Designing a minibinder for the ribonuclease VapC

How can a small helical protein grip a surface that mixes oily, polar and charged groups? This site on VapC, a ribonuclease from Gammaproteobacteria, sets leucine, proline and tryptophan among glutamines, histidines and charges of both signs. A binder has to cover nonpolar surface without stranding polar groups away from water.

Target sequence: MKVAVDSSILVAALLPHEDGHQACVALLEQSSHVTAWPHVMSETFSSLTGGRHGWRAKPNQASQLIDDLLPQLSFTELTATDMSAALREAHLVGVRGGAIYDYLHLVAAKKAGAEAFYTLNSRHFAAVARAGDPHILSPESSL

Starting binder: GSARVRRLLDEAGFNLLSGESYAFAVDLLSELMKVIDRTPNENFDLYFEFYKKYKGKERKVLDRVFALFSRVAQEERERNQ

Here is the predicted structure of the unmutated complex.
């Protein structure tokens, strides 16, 4: 089963003191096909170096942490054509401002044929989800 | 001291590990406690040195120890508010 992830999964997997750390590590270890839009790497770098909860990695520490995750991931690119088409349809879900990046994560996950999109920020992604997008799930679903 | 480190680990369930893994956890937490009063970035720098050094099962122990250390450090800050 192919699944997609956002940067919240990667950040929590890299930071042992974060809520959801063990669930995110387990998700990455137990899933045979984890894909992400490459922008996830920039988002993870930004989160690690930005001083979250008063702790932050130096730039070279963040890059090494991200490098260590790469073998566990595949990446789904969005071409310029993919981007243009997605932007033309963004109005249908009311996407504005920074929400565009969450929307594009779902566009990439659908392009990849992912059955689920895992995130710790389910409400953010649900707000920009299209009909037919992957199921938006938390690693510790409370079904 | 050493007694405090072992008490913290035992209360967090580390006493269920193998003897080798427990001894390793004692060493890691002892080192981290030496910097508990330093800045969060200094604490992360020490963790990152261990992160680079340890892989596999040892890294899993390290991550559990750092999570415990972070909780202890947070509780001490709140007590001193």
């Amino acid at each position: 089963m192919k699944v997609a992830v956002d940067s919240s999964i990667l950040v929590a997997a890299l930071l042992p003191h974060e809520d959801g750390h063990q669930a995110c590590v387990a998700l990455l270890e137990q899933s045979s096909h984890v894909t992400a839009w490459p922008h996830v790497m920039s988002e993870t770098f930004s989160s690690l170096t930005g001083g979250r909860h008063g702790w932050r990695a130096k730039p070279n520490q963040a890059s090494q942490l991200i490098d260590d995750l790469l073998p566990q991931l595949s990446f789904t690119e969005l071409t310029a054509t993919d981007m243009s088409a997605a932007l033309r349809e963004a109005h249908l879900v009311g996407v504005r401002g920074g929400a565009i990046y969450d929307y594009l994560h779902l566009v990439a996950a659908k392009k990849a044929g992912a059955e689920a999109f895992y995130t710790l920020n389910s409400r953010h992604f649900a707000a920009v989800a299209r009909a037919g997008d992957p199921h938006i799930l938390s690693p510790e679903s409370s079904l | 001291g050493s007694a405090r480190v072992r008490r913290l680990l035992d209360e967090a369930g580390f006493n269920l590990l193998s003897g080798e893994s427990y001894a390793f956890a004692v060493d890691l937490l002892s080192e981290l406690m030496k910097v508990i009063d330093r800045t969060p970035n200094e604490n992360f720098d020490l963790y990152f040195e261990f992160y680079k050094k340890y892989k596999g099962k040892e890294r899993k122990v390290l991550d559990r120890v750092f999570a415990l250390f972070s909780r202890v450090a947070q509780e001490e800050r709140e007590r001193n508010q």

The 81-residue binder meets the target through helices 3 and 4. Each mutant is built on and compared with the reference, the best design so far. All structures and outcomes here come from computation, and none has been checked by experiment.

1. What does Leu32Phe do in binder helix 2, where the leucine has no lasting contact with the target? Prediction: The mutant is predicted to bind more tightly and becomes the reference. Phe32 also stays off the target, and binder Phe66 loses its contact with target Trp55. The contacts do not explain the gain; altered packing within the binder is one possibility.

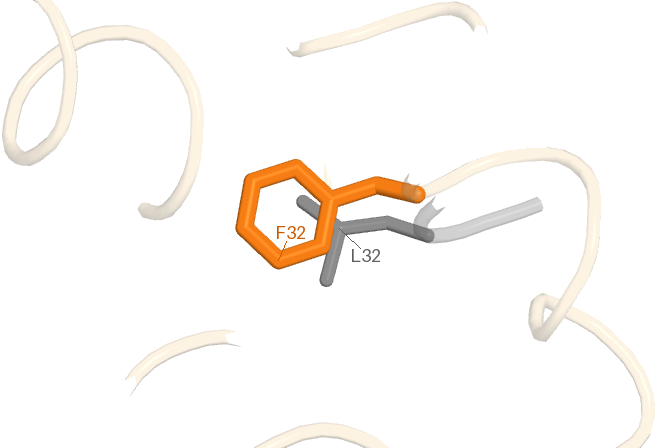
Leu32Phe, with no target residue near enough to draw; close-ups show old side chains in gray, new ones in orange and target residues in blue. In every panel, a dashed line is a polar contact in that particular model; some don't hold up in repeat predictions, and the text doesn't count them.

2. What about Leu28Met with Phe66Tyr? Leu28, in helix 2, is off the interface, while Phe66, in helix 4, rests against target Pro16. Prediction: Binding is predicted to stay about the same, and neither substitution is kept. Met28 remains off the target. Tyr66 touches Pro16 and now His17, but binder Ser70 loses His17, so one contact may simply replace another.

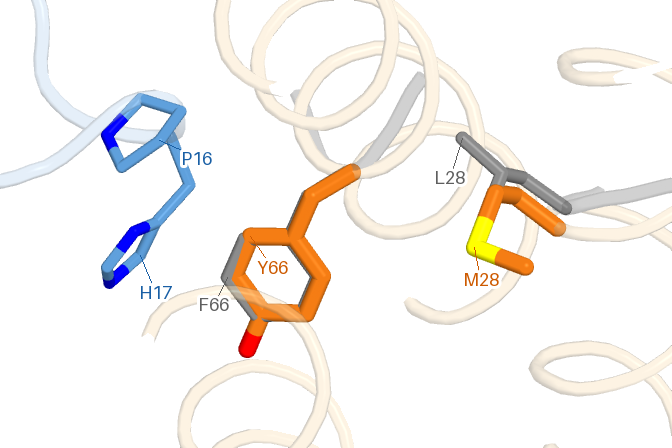
Phe66Tyr and Leu28Met, with target Pro16 and His17.

3. How does Tyr51Ala fare in helix 3, where the tyrosine lies against target Leu65 and Asp68 and hydrogen-bonds to the latter? Prediction: This mutant is predicted to bind more weakly and is dropped. Ala51 loses those contacts, although binder Phe44 picks up Leu65. A methyl group presumably offers too little reach and has no way to pair with the carboxylate.

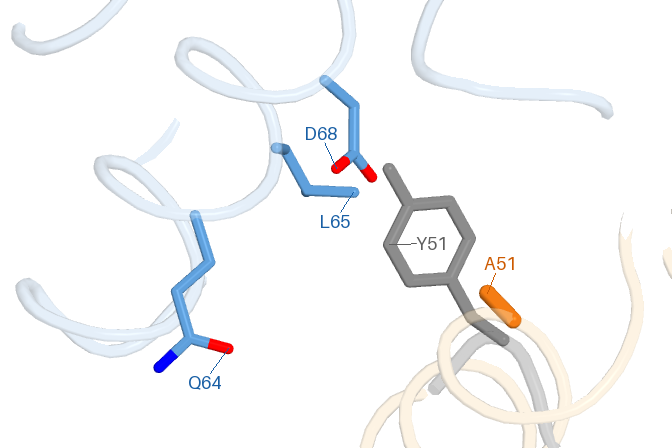
Tyr51Ala, with target Gln64, Leu65 and Asp68.

4. Arg64, in binder helix 4, only grazes target Gln22. What follows from Arg64Gly? Prediction: Predicted binding hardly changes, and the reference stands. Gly64 makes no persistent contact, which suggests that the arginine contributes little to the interface.

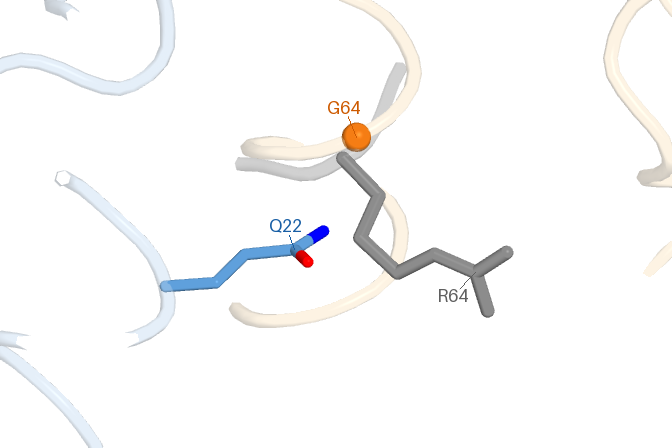
Arg64Gly, with target Gln22.

5. In the reference, Phe44 of helix 3 sits against target Leu15, Trp55 and Gln61. What is the effect of Phe44Leu? Prediction: The mutant is predicted to bind far more weakly and is discarded. No reliable binding arrangement emerges. Leucine is still hydrophobic, so this patch probably needs the size or flat face of the ring as well.

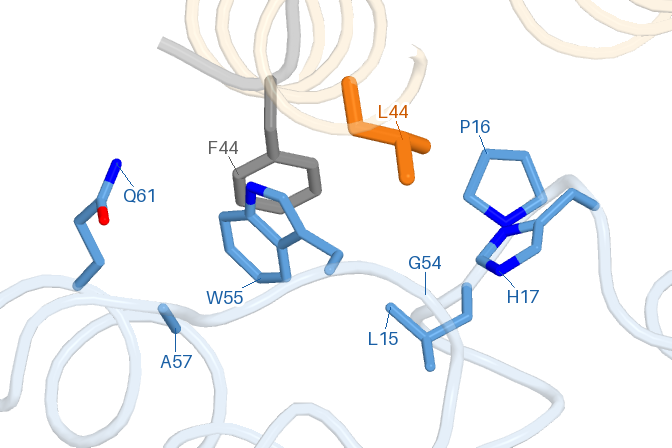
Phe44Leu, with target residues including Leu15, Trp55 and Gln61.

6. What happens with Phe48Asp and Arg64Lys together? Phe48, in helix 3, covers target Gln61, Gln64 and Leu65, while binder Arg64 brushes Gln22. Prediction: Much weaker binding is predicted, so both are dropped. The binder cannot be placed with confidence. Since position 64 tolerates even glycine, the likelier cause is Asp48, which trades a broad nonpolar ring for a charge that is costly to bury.

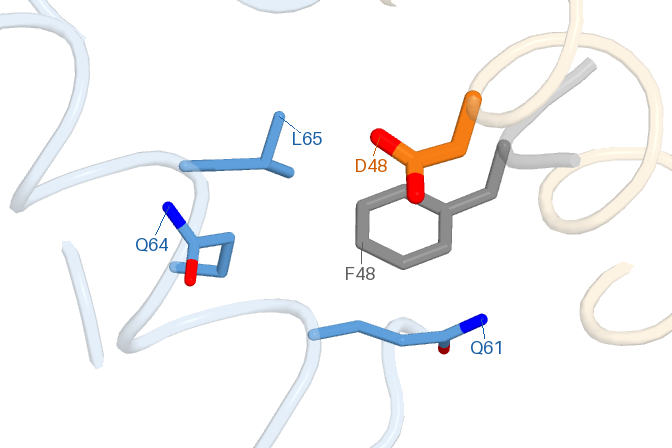
Phe48Asp, with target Gln61, Gln64 and Leu65.

7. And Lys52Arg with Ala67Trp? Lys52, in helix 3, skims target Gln64, and Ala67, in helix 4, touches target Pro16. Prediction: The pair is predicted to bind more weakly and is set aside. Arg52 still only skims Gln64, while Trp67 contacts Pro16 and His17. The large indole may fit poorly against this loop despite its added contact, but the substitutions are not tested separately.

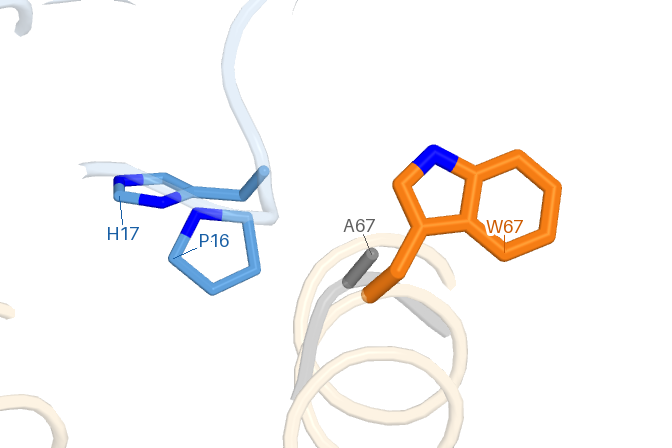
Ala67Trp, with target Pro16 and His17.

8. How does helix 4 respond to Ala67Leu with Ser70Gln, where the alanine meets target Pro16 and the serine meets target His17? Prediction: The mutant is predicted to bind far more weakly, and the reference stays. Both new side chains touch His17, but binder positions 66 and 67 lose Pro16. Binder Lys55 gains a salt bridge to target Asp68. Perhaps the binder shifts away from the proline, though neither substitution can be singled out.

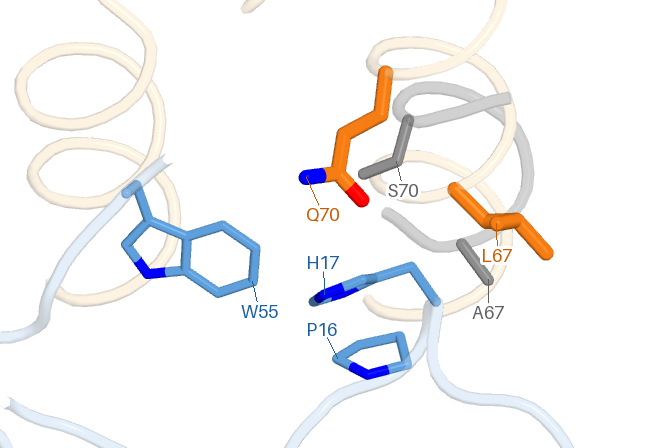
Ala67Leu and Ser70Gln, with target Pro16, His17 and Trp55.

9. Ser21, in binder helix 2, has no regular contact with the target. What does Ser21Asp bring? Prediction: Binding is expected to be much as before, and the substitution is not kept. Asp21 also stays clear of the target, so its charge probably finds nothing there to attract or repel.

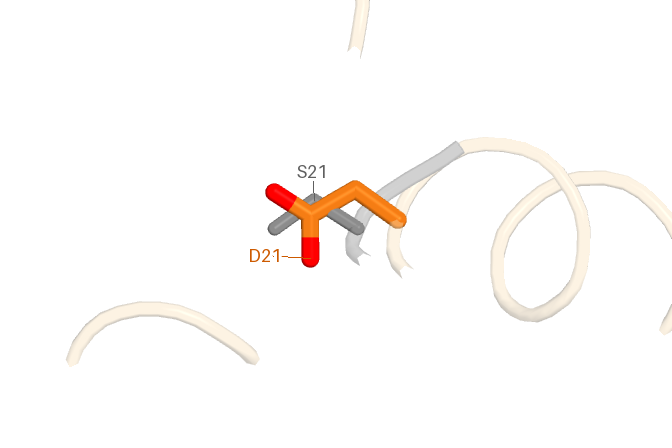
Ser21Asp, with no target residue near enough to draw.

10. What does Phe44Asp do where the ring meets target Leu15, Trp55 and Gln61? Prediction: It is predicted to bind much more weakly and is dropped. The model finds no dependable complex. Like leucine, aspartate lacks the ring, and it would also bring a charge to a largely nonpolar patch.

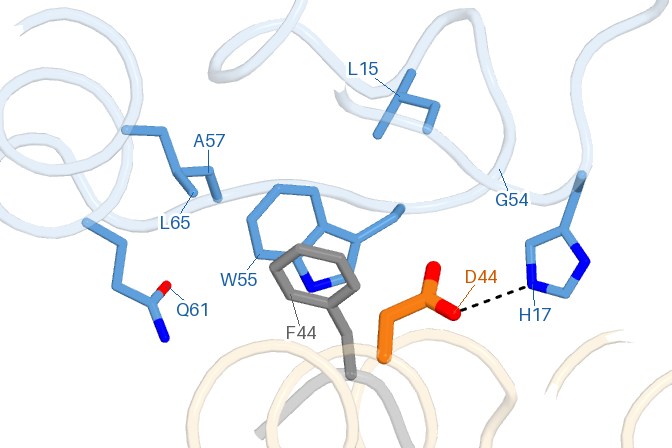
Phe44Asp, with target residues including Leu15, Trp55 and Gln61.

11. How does Ser70Leu fare at the helix 4 position beside target His17? Prediction: No real change in binding is predicted, so serine stays. Leu70 touches His17 just as Ser70 does. This contact seems peripheral, with little reward for extra nonpolar surface.

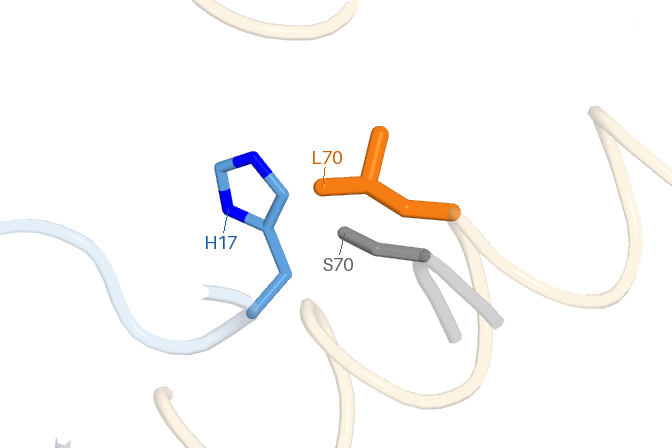
Ser70Leu, with target His17.

12. Leu16 lies in a binder loop, off the interface. What comes of Leu16Lys? Prediction: Predicted binding is about level, and the reference is unchanged. Lys16 finds no lasting partner on the target, and its charge can presumably remain in water.

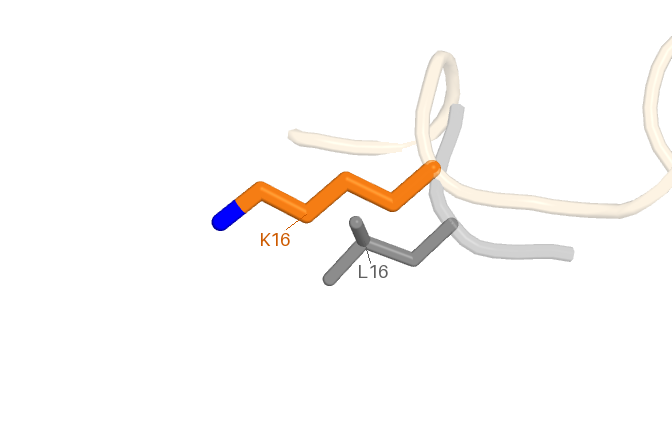
Leu16Lys, with no target residue near enough to draw.

13. Asp63 and Phe66, in helix 4, both lean on target Pro16. What about Asp63Gln with Phe66His? Prediction: This mutant is predicted to bind far more weakly and is discarded. Its placement on the target is uncertain. Histidine's smaller, more polar ring may cover proline less well than a six-membered ring, but the longer, uncharged Gln63 could equally be responsible.

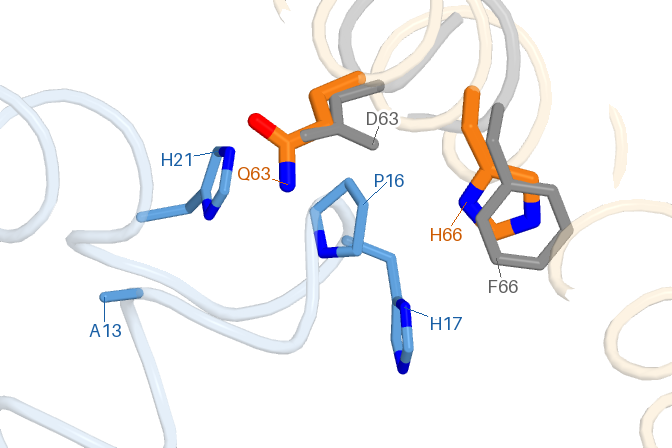
Asp63Gln and Phe66His, with target Ala13, Pro16, His17 and His21.

14. What does Phe48Ala do at the position covering target Gln61, Gln64 and Leu65? Prediction: Far weaker binding is predicted, and Phe48 stays. No trustworthy docked structure results. Alanine adds no charge, so losing the ring appears sufficient for a large penalty, which could also account for mutant 6.

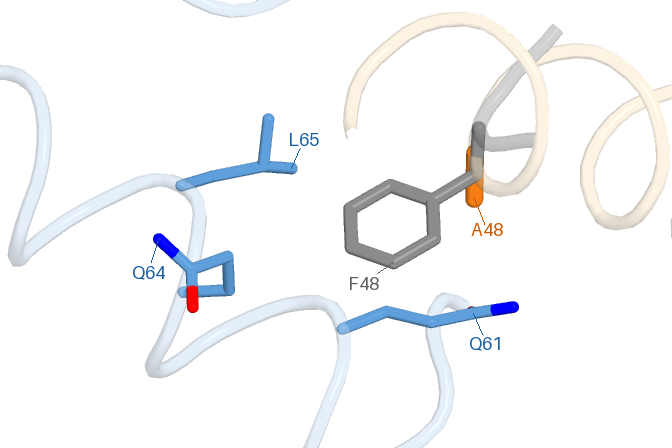
Phe48Ala, with target Gln61, Gln64 and Leu65.

15. What happens when Tyr51Arg accompanies Phe66Tyr? Tyr51 contacts target Leu65 and hydrogen-bonds to Asp68, and Phe66 rests against target Pro16. Prediction: The mutant is predicted to bind more tightly, and both substitutions enter the reference. Arg51 keeps Leu65 and forms a salt bridge with Asp68, while Tyr66 touches Pro16 and His17. Arginine plausibly suits this spot because it combines a nonpolar stem with a positive tip. Phe66Tyr brings no net gain alongside Leu28Met, which points toward Arg51, but neither is tested alone.

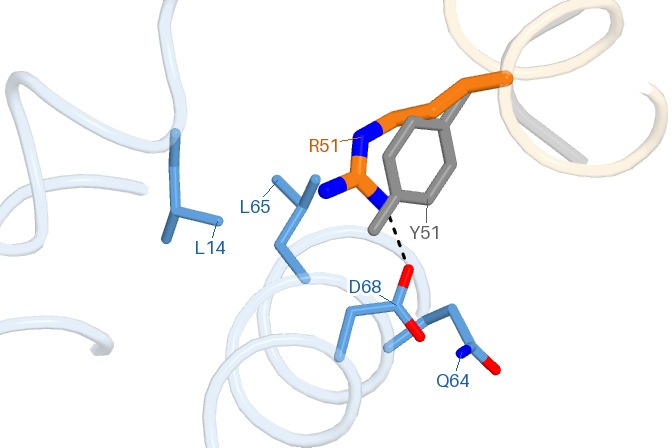
Tyr51Arg, with target Leu14, Gln64, Leu65 and Asp68.

16. And Asn41Gln with Ala67Glu? Asn41, in helix 3, touches target Trp55 and hydrogen-bonds to the backbone of target Arg56, while Ala67 meets Pro16. Prediction: The pair is predicted to bind much more weakly and is not kept. Gln41 retains the hydrogen bond but loses Trp55, and Glu67 still touches Pro16. The longer amide may fit less snugly, or the carboxylate may sit poorly beside proline; their effects cannot be separated.

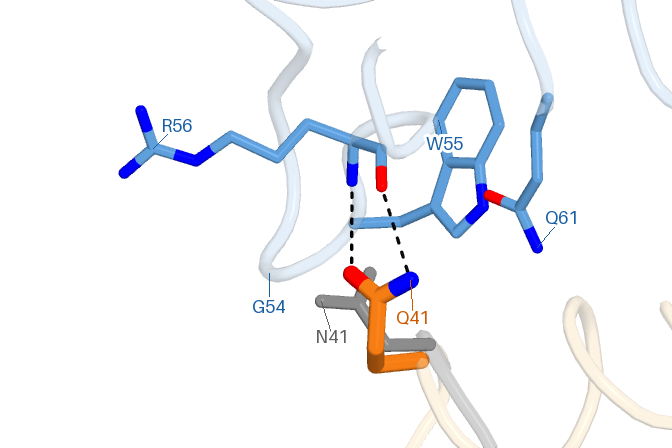
Asn41Gln, with target Gly54, Trp55, Arg56 and Gln61.

The best design overall is mutant 15, carrying Leu32Phe, Tyr51Arg and Phe66Tyr. It is predicted to bind far more tightly than the starting binder, with a confidently modelled interface.

Final binder: GSARVRRLLDEAGFNLLSGESYAFAVDLLSEFMKVIDRTPNENFDLYFEFRKKYKGKERKVLDRVYALFSRVAQEERERNQ

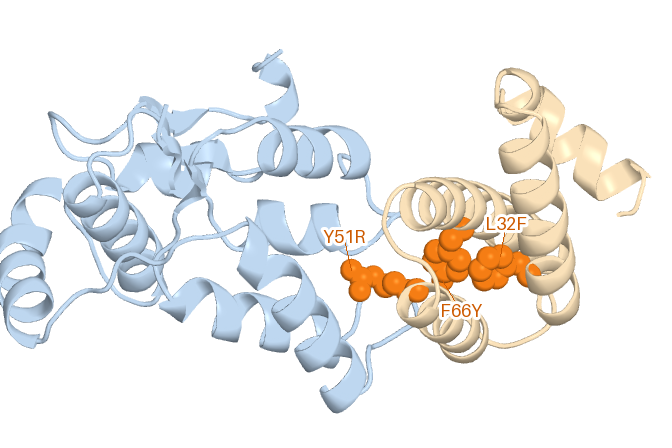
The final complex, with the target in pale blue, the binder in pale orange and the side chains that differ from the start as orange spheres.

What, then, does this target want? The predictions favor phenylalanine at binder position 44, against target Leu15, Trp55 and Gln61, and at 48, against target Gln61, Gln64 and Leu65. At 51 they favor a long side chain that reaches Leu65 and pairs with Asp68, with arginine in the best design. Away from the interface they favor Phe32, for reasons the contacts leave open.

Around target Pro16, the favored arrangement is Asp63, phenylalanine or tyrosine at 66, and a small Ala67, while Asn41 meets target Trp55 and the Arg56 backbone. This evidence comes from paired substitutions and is less certain. The final model also retains salt bridges from binder Asp45, Arg59 and Lys60 to target Lys58, Asp68 and Glu29, respectively, though no mutant tests them.

Binder positions 16, 21, 64 and 70 tolerate the single substitutions tried. The predictions argue against smaller or acidic side chains at 44 and 48, against trimming 51 to alanine and, more tentatively, against enlarging 67.